User: Which surface of its target does this antibody Fv cover? The target is bacterial ferrous iron transport protein A.

Target sequence: MDRISIIDLKKGEQAVIVSHHGGRVFERRMSSLGLRPNAVIKKISSQLFRGPVTVQVGNSQVALGHGMARRIYVERIGNE

Starting design: VH: EVQLQESGPSLVKPSQTLSLTCSVTGDDFDFDDLSWIRKFPGNKLEYMGYISSYGSTYYHPSLKSRISITRDTSKNQYYLQLNSVTTEDTATYYCARNRLRYWGQGTSVTVSS VL: DIVLTQSPATLSVTPGDSVSLSCRASQSVEFFLHWYQQKSHESPRLLIKYATIRVSGIPSRFSGSGSGTDFTLSINSVETEDFGMYFCQQSNGAPWTFGGGTKLEIK

Expert: It covers a face of beta strands and the loops beside them. The light chain (LC) lays aromatic side chains over the target's hydrophobic Val16, Val40 and Ile77, next to Asn38 and Glu75. The heavy chain (HC) reaches the target's Asp2, Arg3 and the stretch from His21 to Arg24. Binder residues carry HC or LC here, and numbering is sequential along each chain, with no antibody scheme.

Every structure and outcome here is computed, from a model's assessment of the predicted interface, and none is measured.

User: What happens in the first round, with HC Tyr54→Glu and LC Phe32→Trp together?

Expert: The pair comes out far behind the starting design in the prediction. HC Tyr54 lies against the target's Gly23 and Arg24, with a backbone hydrogen bond to Arg24, while LC Phe32 rests on the target's Val16 and Asn38. The variant cannot be placed reliably, so its contacts are unknown. Losing one ring or enlarging the other could be responsible.

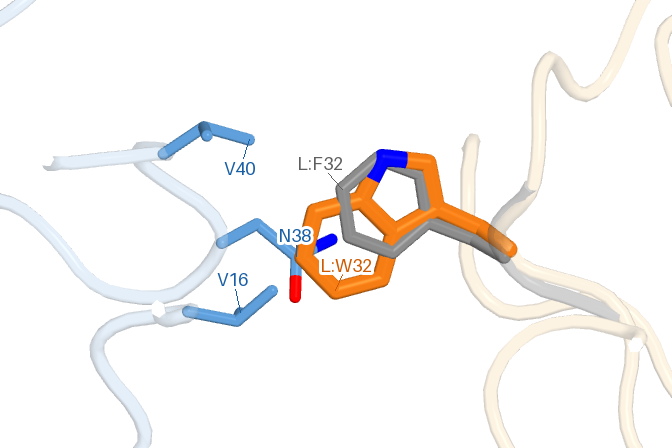
LC Phe32→Trp is overlaid on the earlier pose, with the old side chain gray, the new one orange, and target Val16, Asn38 and Val40 blue. These views use one predicted model apiece and draw its polar contacts as dashes; the text goes by what most predictions agree on, which may be fewer bonds.

User: And LC Tyr50→His?

Expert: This also falls far behind, so the starting design stays. LC Tyr50 covers the target's Val16, Glu75 and Ile77 and hydrogen-bonds to Glu75. With histidine, the model finds no dependable arrangement. The smaller, more polar ring probably cannot both cover the hydrophobic patch and reach the carboxylate.

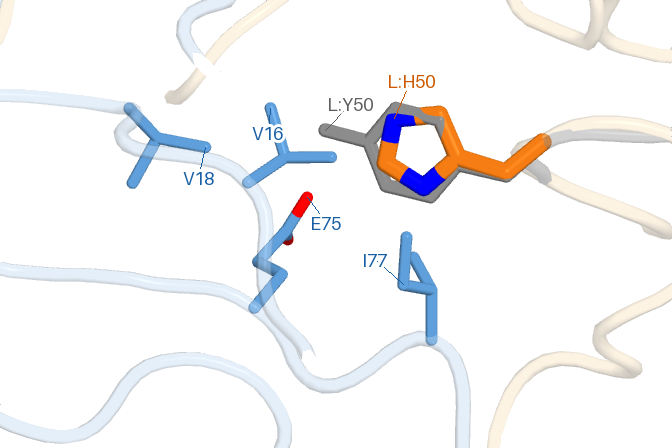
LC Tyr50→His is overlaid on the earlier pose beside target Val16, Glu75 and Ile77.

User: How does HC Phe29→Tyr fare?

Expert: It comes out about level and is not kept. In CDR-H1, the phenylalanine leans on the target's Tyr73. The tyrosine meets the target's Met1 instead, while HC Phe31 takes up contact with Tyr73, which looks like an even trade.

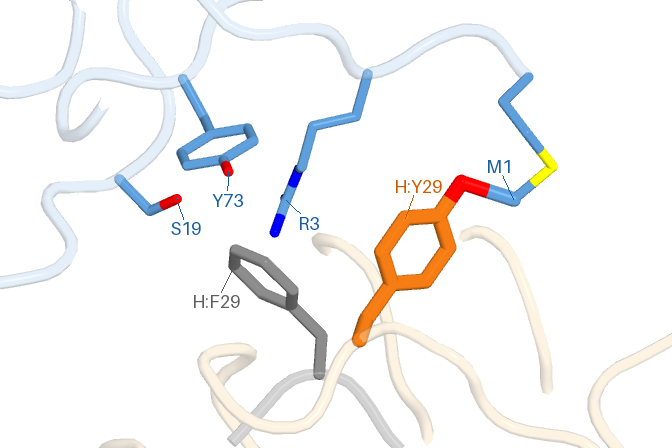
HC Phe29→Tyr is shown with target Met1, Arg3 and Tyr73.

User: What about LC Ser91→Asn?

Expert: The prediction puts it ahead, and it becomes the best design so far. Serine and asparagine at this CDR-L3 position both make a backbone hydrogen bond with the target's Asn38, so the contacts do not explain the gain.

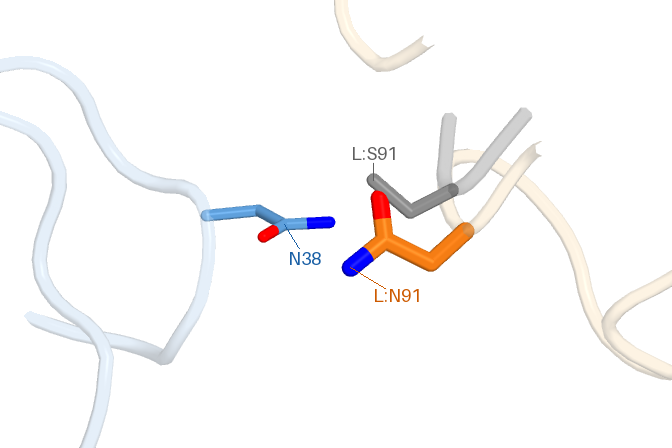
LC Ser91→Asn is shown beside target Asn38.

User: On that design, what does HC Phe29→Asp do?

Expert: It finishes roughly even, so the phenylalanine stays. In this design HC Phe29 only grazes the target's Arg3, and the aspartate hydrogen-bonds to the target's His21. Since side chains as different as tyrosine and aspartate change little, the position seems to contribute little.

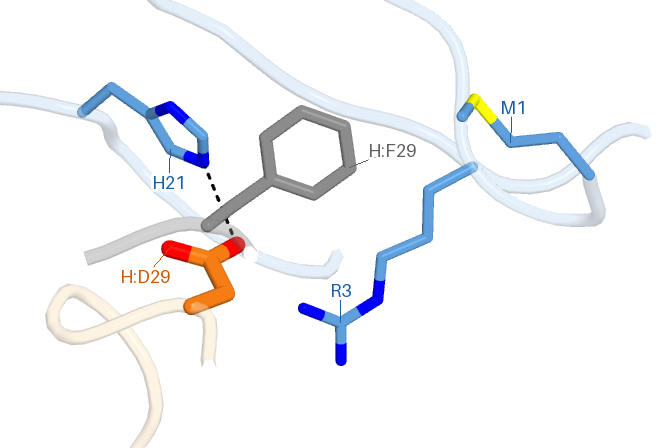
HC Phe29→Asp appears with target Met1, Arg3 and His21.

User: How does LC Tyr50→Trp compare?

Expert: It lands far behind the best design so far. Tryptophan still covers the target's Val16, Glu75 and Ile77, but the hydrogen bond to Glu75 disappears. Nearby, LC Phe31 loses the target's Ile77 and LC Phe32 loses Val16. The bulkier ring plausibly disturbs its neighbours. Together with the histidine result, this suggests that the site suits tyrosine's particular size and hydroxyl.

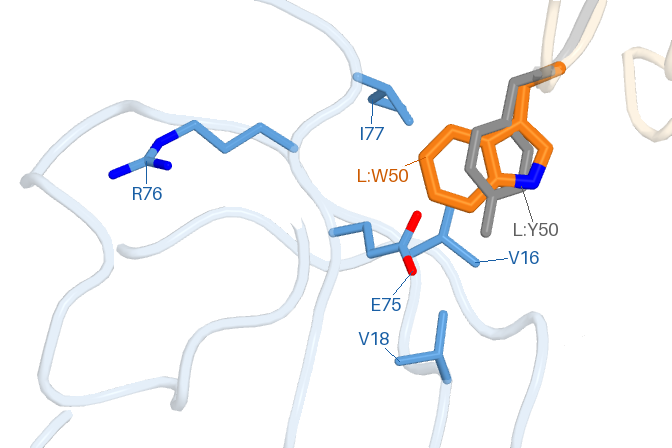
LC Tyr50→Trp is shown among target Val16, Glu75 and Ile77.

User: What comes of LC Lys49→Ile?

Expert: That edit comes out behind. Although it is a framework residue, LC Lys49 forms salt bridges with both Asp2 and Glu75 of the target. Isoleucine, shorter and uncharged, merely brushes the target's Met1 and Glu75. HC Tyr54 gains contact with the target's Gly22, apparently too little to replace the charge pairs.

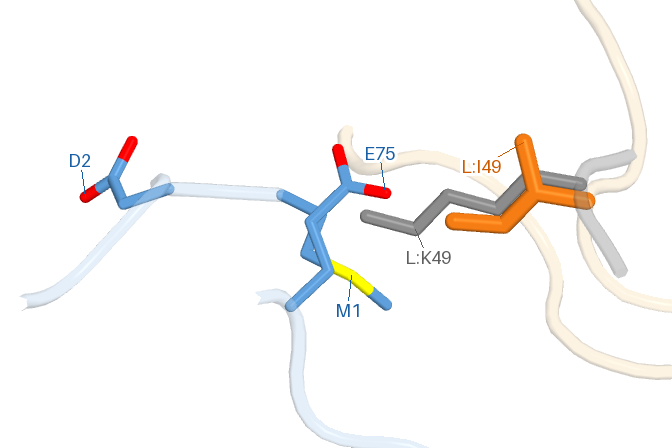
LC Lys49→Ile is shown with target Met1, Asp2 and Glu75.

User: And HC Arg99→Gly?

Expert: The variant trails in the prediction. From CDR-H3, the arginine lies along the target's Val18 and hydrogen-bonds to Asn38, a dual role suited to its long stem and polar tip. Glycine keeps only a faint contact with the target's Arg3, and may also loosen the loop.

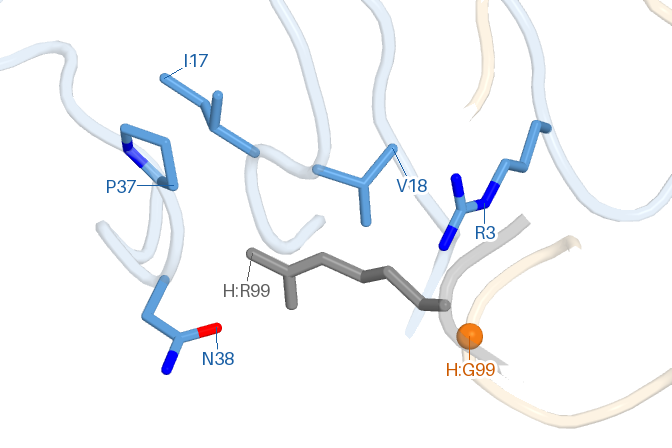
HC Arg99→Gly appears with target Arg3, Val18 and Asn38.

User: What about a round with HC Phe31→Arg and HC Ser56→Asn?

Expert: Together they come out behind. HC Phe31 sits against the target's His21, which the arginine scarcely reaches. At HC position 56, serine and asparagine alike just skim the target's Arg24. The lost ring contact is the likelier cause, though neither edit is seen alone.

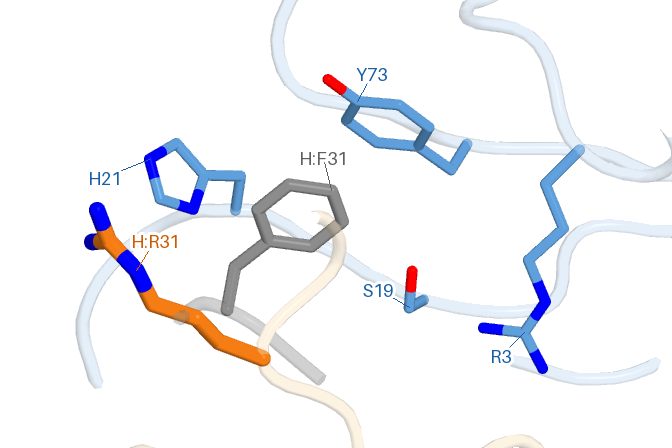
HC Phe31→Arg is shown with target Ser19, His21 and Tyr73.

User: How does HC Arg101→Gly do?

Expert: It falls behind the best design so far. This CDR-H3 arginine makes a salt bridge with the target's Asp2, whereas glycine has no lasting contact with the target. LC Lys49 pairs with the same aspartate, so that acidic spot appears to favor positive charge from both chains.

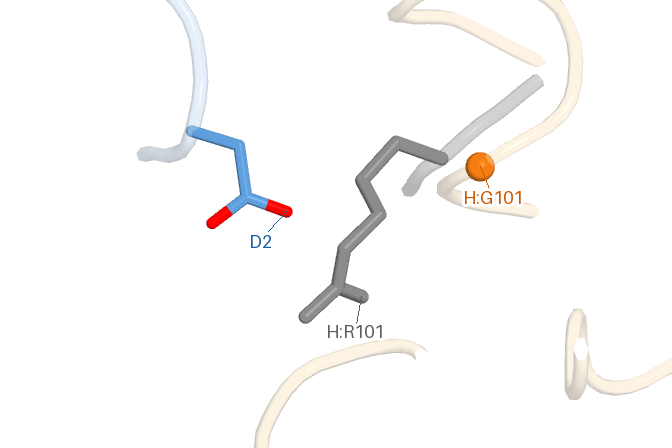
HC Arg101→Gly is shown beside target Asp2.

User: And HC Tyr54→Lys?

Expert: The prediction places it far behind. In the best design so far, this CDR-H2 tyrosine rests on the target's Gly23, and with lysine the complex has no trustworthy placement. Glycine leaves the backbone exposed, which may suit a flat ring better than a flexible, charged chain. The earlier glutamate result fits that reading, although it comes with a second edit.

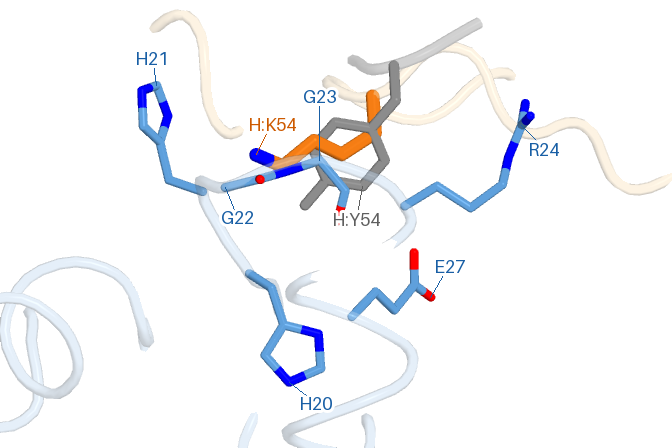
HC Tyr54→Lys is overlaid on the earlier pose near target Gly23, Arg24 and Glu27.

User: What happens with LC Tyr50→His and LC Ile53→Phe combined?

Expert: This pair ends up far behind. Histidine keeps contact with the target's Val16 and Glu75 but loses Ile77 and the hydrogen bond. LC Ile53 also leans on Ile77, while its replacement only grazes the target's Asp2 and Arg76. Both CDR-L2 positions thus let go of Ile77. Histidine alone is already a large setback, so the phenylalanine's share is unclear.

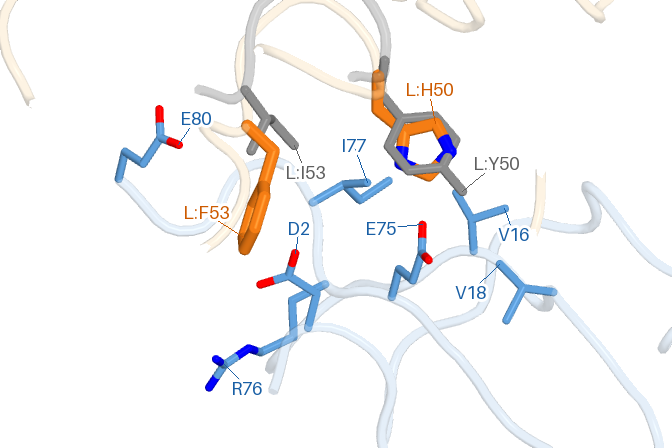
LC Tyr50→His and LC Ile53→Phe appear with target Asp2, Val16, Glu75, Arg76 and Ile77.

User: What does LC Lys49→Arg give?

Expert: It comes out behind, despite keeping the charge. Lysine bridges the target's Asp2 and Glu75, but arginine lies against and pairs with Glu75 alone. With isoleucine also behind, the inference is that this position needs a positive group placed to serve both acids.

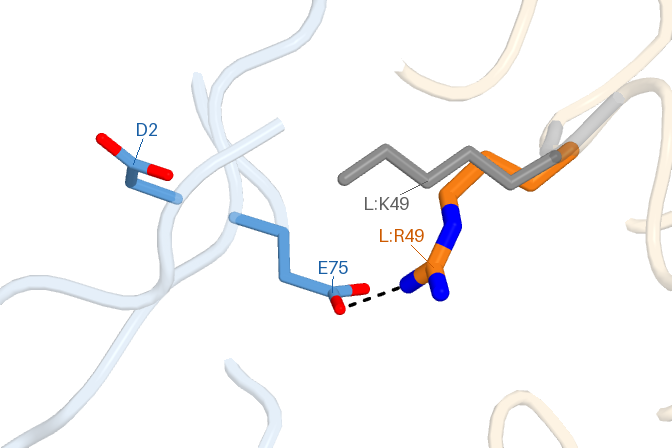
LC Lys49→Arg is shown with target Asp2 and Glu75.

User: And LC Phe32→Ile?

Expert: That variant drops far behind in the prediction. The CDR-L1 phenylalanine spans the target's Val16 and Asn38, and with isoleucine the binder's position becomes uncertain. Hydrophobicity alone seems insufficient. The ring's shape and size may matter, which would also fit the paired round containing tryptophan.

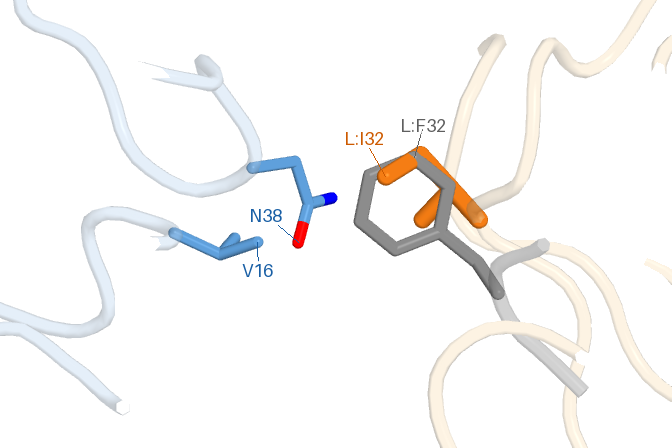
LC Phe32→Ile is shown with target Val16 and Asn38.

User: How do HC Ser53→Tyr and LC Glu30→Asn fare together?

Expert: They come out ahead, and both join LC Asn91 in the best design so far. HC Ser53 hardly reaches the target's His20. The tyrosine settles against His20 and Gly23 and hydrogen-bonds to the backbone of His20, Gly22 and Gly23, where the glycines leave peptide groups accessible. LC position 30 has no persistent target contact before or after. The contacts point to the tyrosine, but an effect of removing the LC charge cannot be excluded.

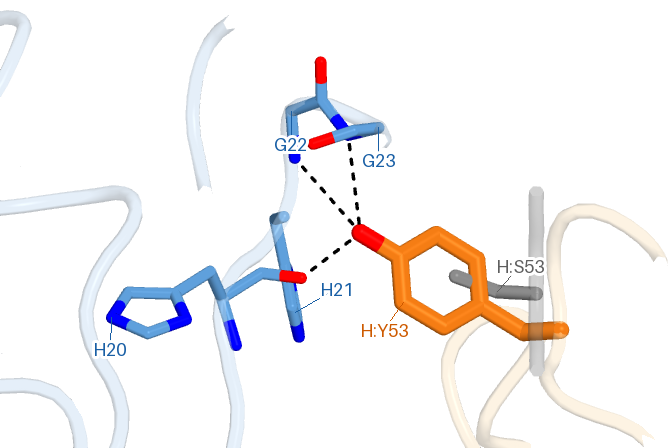
HC Ser53→Tyr is shown with target His20, His21, Gly22 and Gly23.

User: What about LC Phe31→Leu with LC Tyr50→Lys?

Expert: The combination is far behind and is dropped. LC Phe31 covers the target's Val16, Val40 and Ile77, and LC Tyr50 shares that patch while hydrogen-bonding to Glu75. No reliable complex emerges once both rings are gone. Lysine could in principle pair with Glu75, but nothing here shows it, and the two edits cannot be separated.

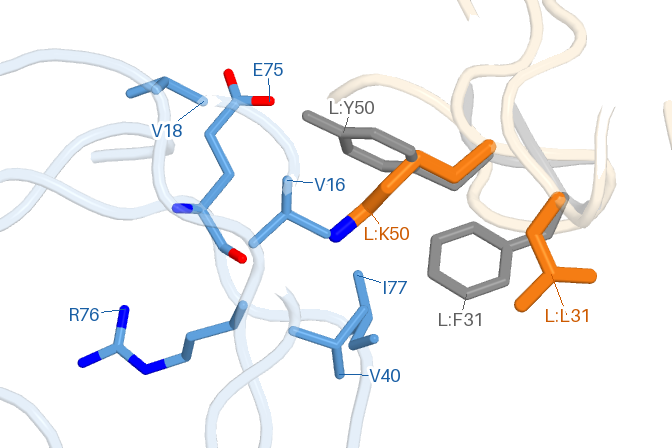
LC Tyr50→Lys and LC Phe31→Leu are overlaid on the earlier pose near target Val16, Val40, Glu75 and Ile77.

User: And HC Ser52→Lys?

Expert: It moves ahead in the prediction and is kept. The serine in CDR-H2 makes no consistent target contact, whereas lysine forms a salt bridge with Glu27 on a target helix. Its length and charge probably let an idle position reach a new partner.

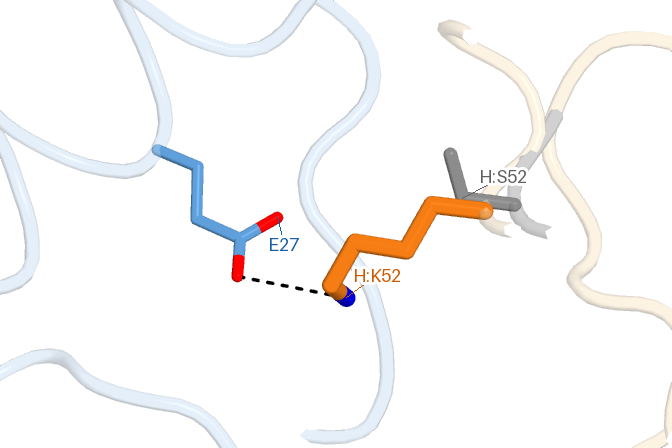
HC Ser52→Lys is shown beside target Glu27.

User: Which design is best overall, and what does this target want from a binder?

Expert: The best design carries HC Ser52→Lys, HC Ser53→Tyr, LC Glu30→Asn and LC Ser91→Asn. It comes out far ahead of the start, with a confidently predicted interface.

Final design: VH: EVQLQESGPSLVKPSQTLSLTCSVTGDDFDFDDLSWIRKFPGNKLEYMGYIKYYGSTYYHPSLKSRISITRDTSKNQYYLQLNSVTTEDTATYYCARNRLRYWGQGTSVTVSS VL: DIVLTQSPATLSVTPGDSVSLSCRASQSVNFFLHWYQQKSHESPRLLIKYATIRVSGIPSRFSGSGSGTDFTLSINSVETEDFGMYFCQQNNGAPWTFGGGTKLEIK

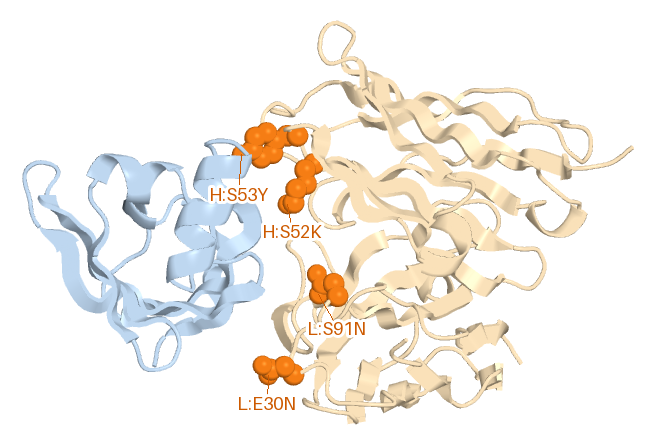
The whole final complex is shown with the target pale blue, the binder pale orange, and side chains that differ from the start as orange spheres.

The predictions favor aromatic cover over the target's Val16, Val40 and Ile77, supplied by LC Phe31, LC Phe32 and LC Tyr50, with LC Ile53 alongside. At LC position 50 they prefer tyrosine, which also hydrogen-bonds to Glu75.

Around that patch they favor complementary charges: LC Lys49 for the target's Asp2 and Glu75, HC Arg101 for Asp2, and HC Lys52 for Glu27. HC Asp32 pairs with the target's Arg3, though no round tests it. HC Arg99 and LC Asn91 hydrogen-bond to the target's Asn38.

Along the target's His20 to Gly23 stretch, the favored design uses rings: HC Phe31 against His21, HC Tyr53 bonding to the backbone, and HC Tyr54 over Gly23, now also hydrogen-bonding to Glu27.

The predictions argue against resizing or removing the central LC rings, putting a charge at HC position 54, cutting the CDR-H3 arginines to glycine, or replacing LC Lys49, even with arginine. They favor keeping those contacts and extending short CDR-H2 side chains toward a matching partner on the target.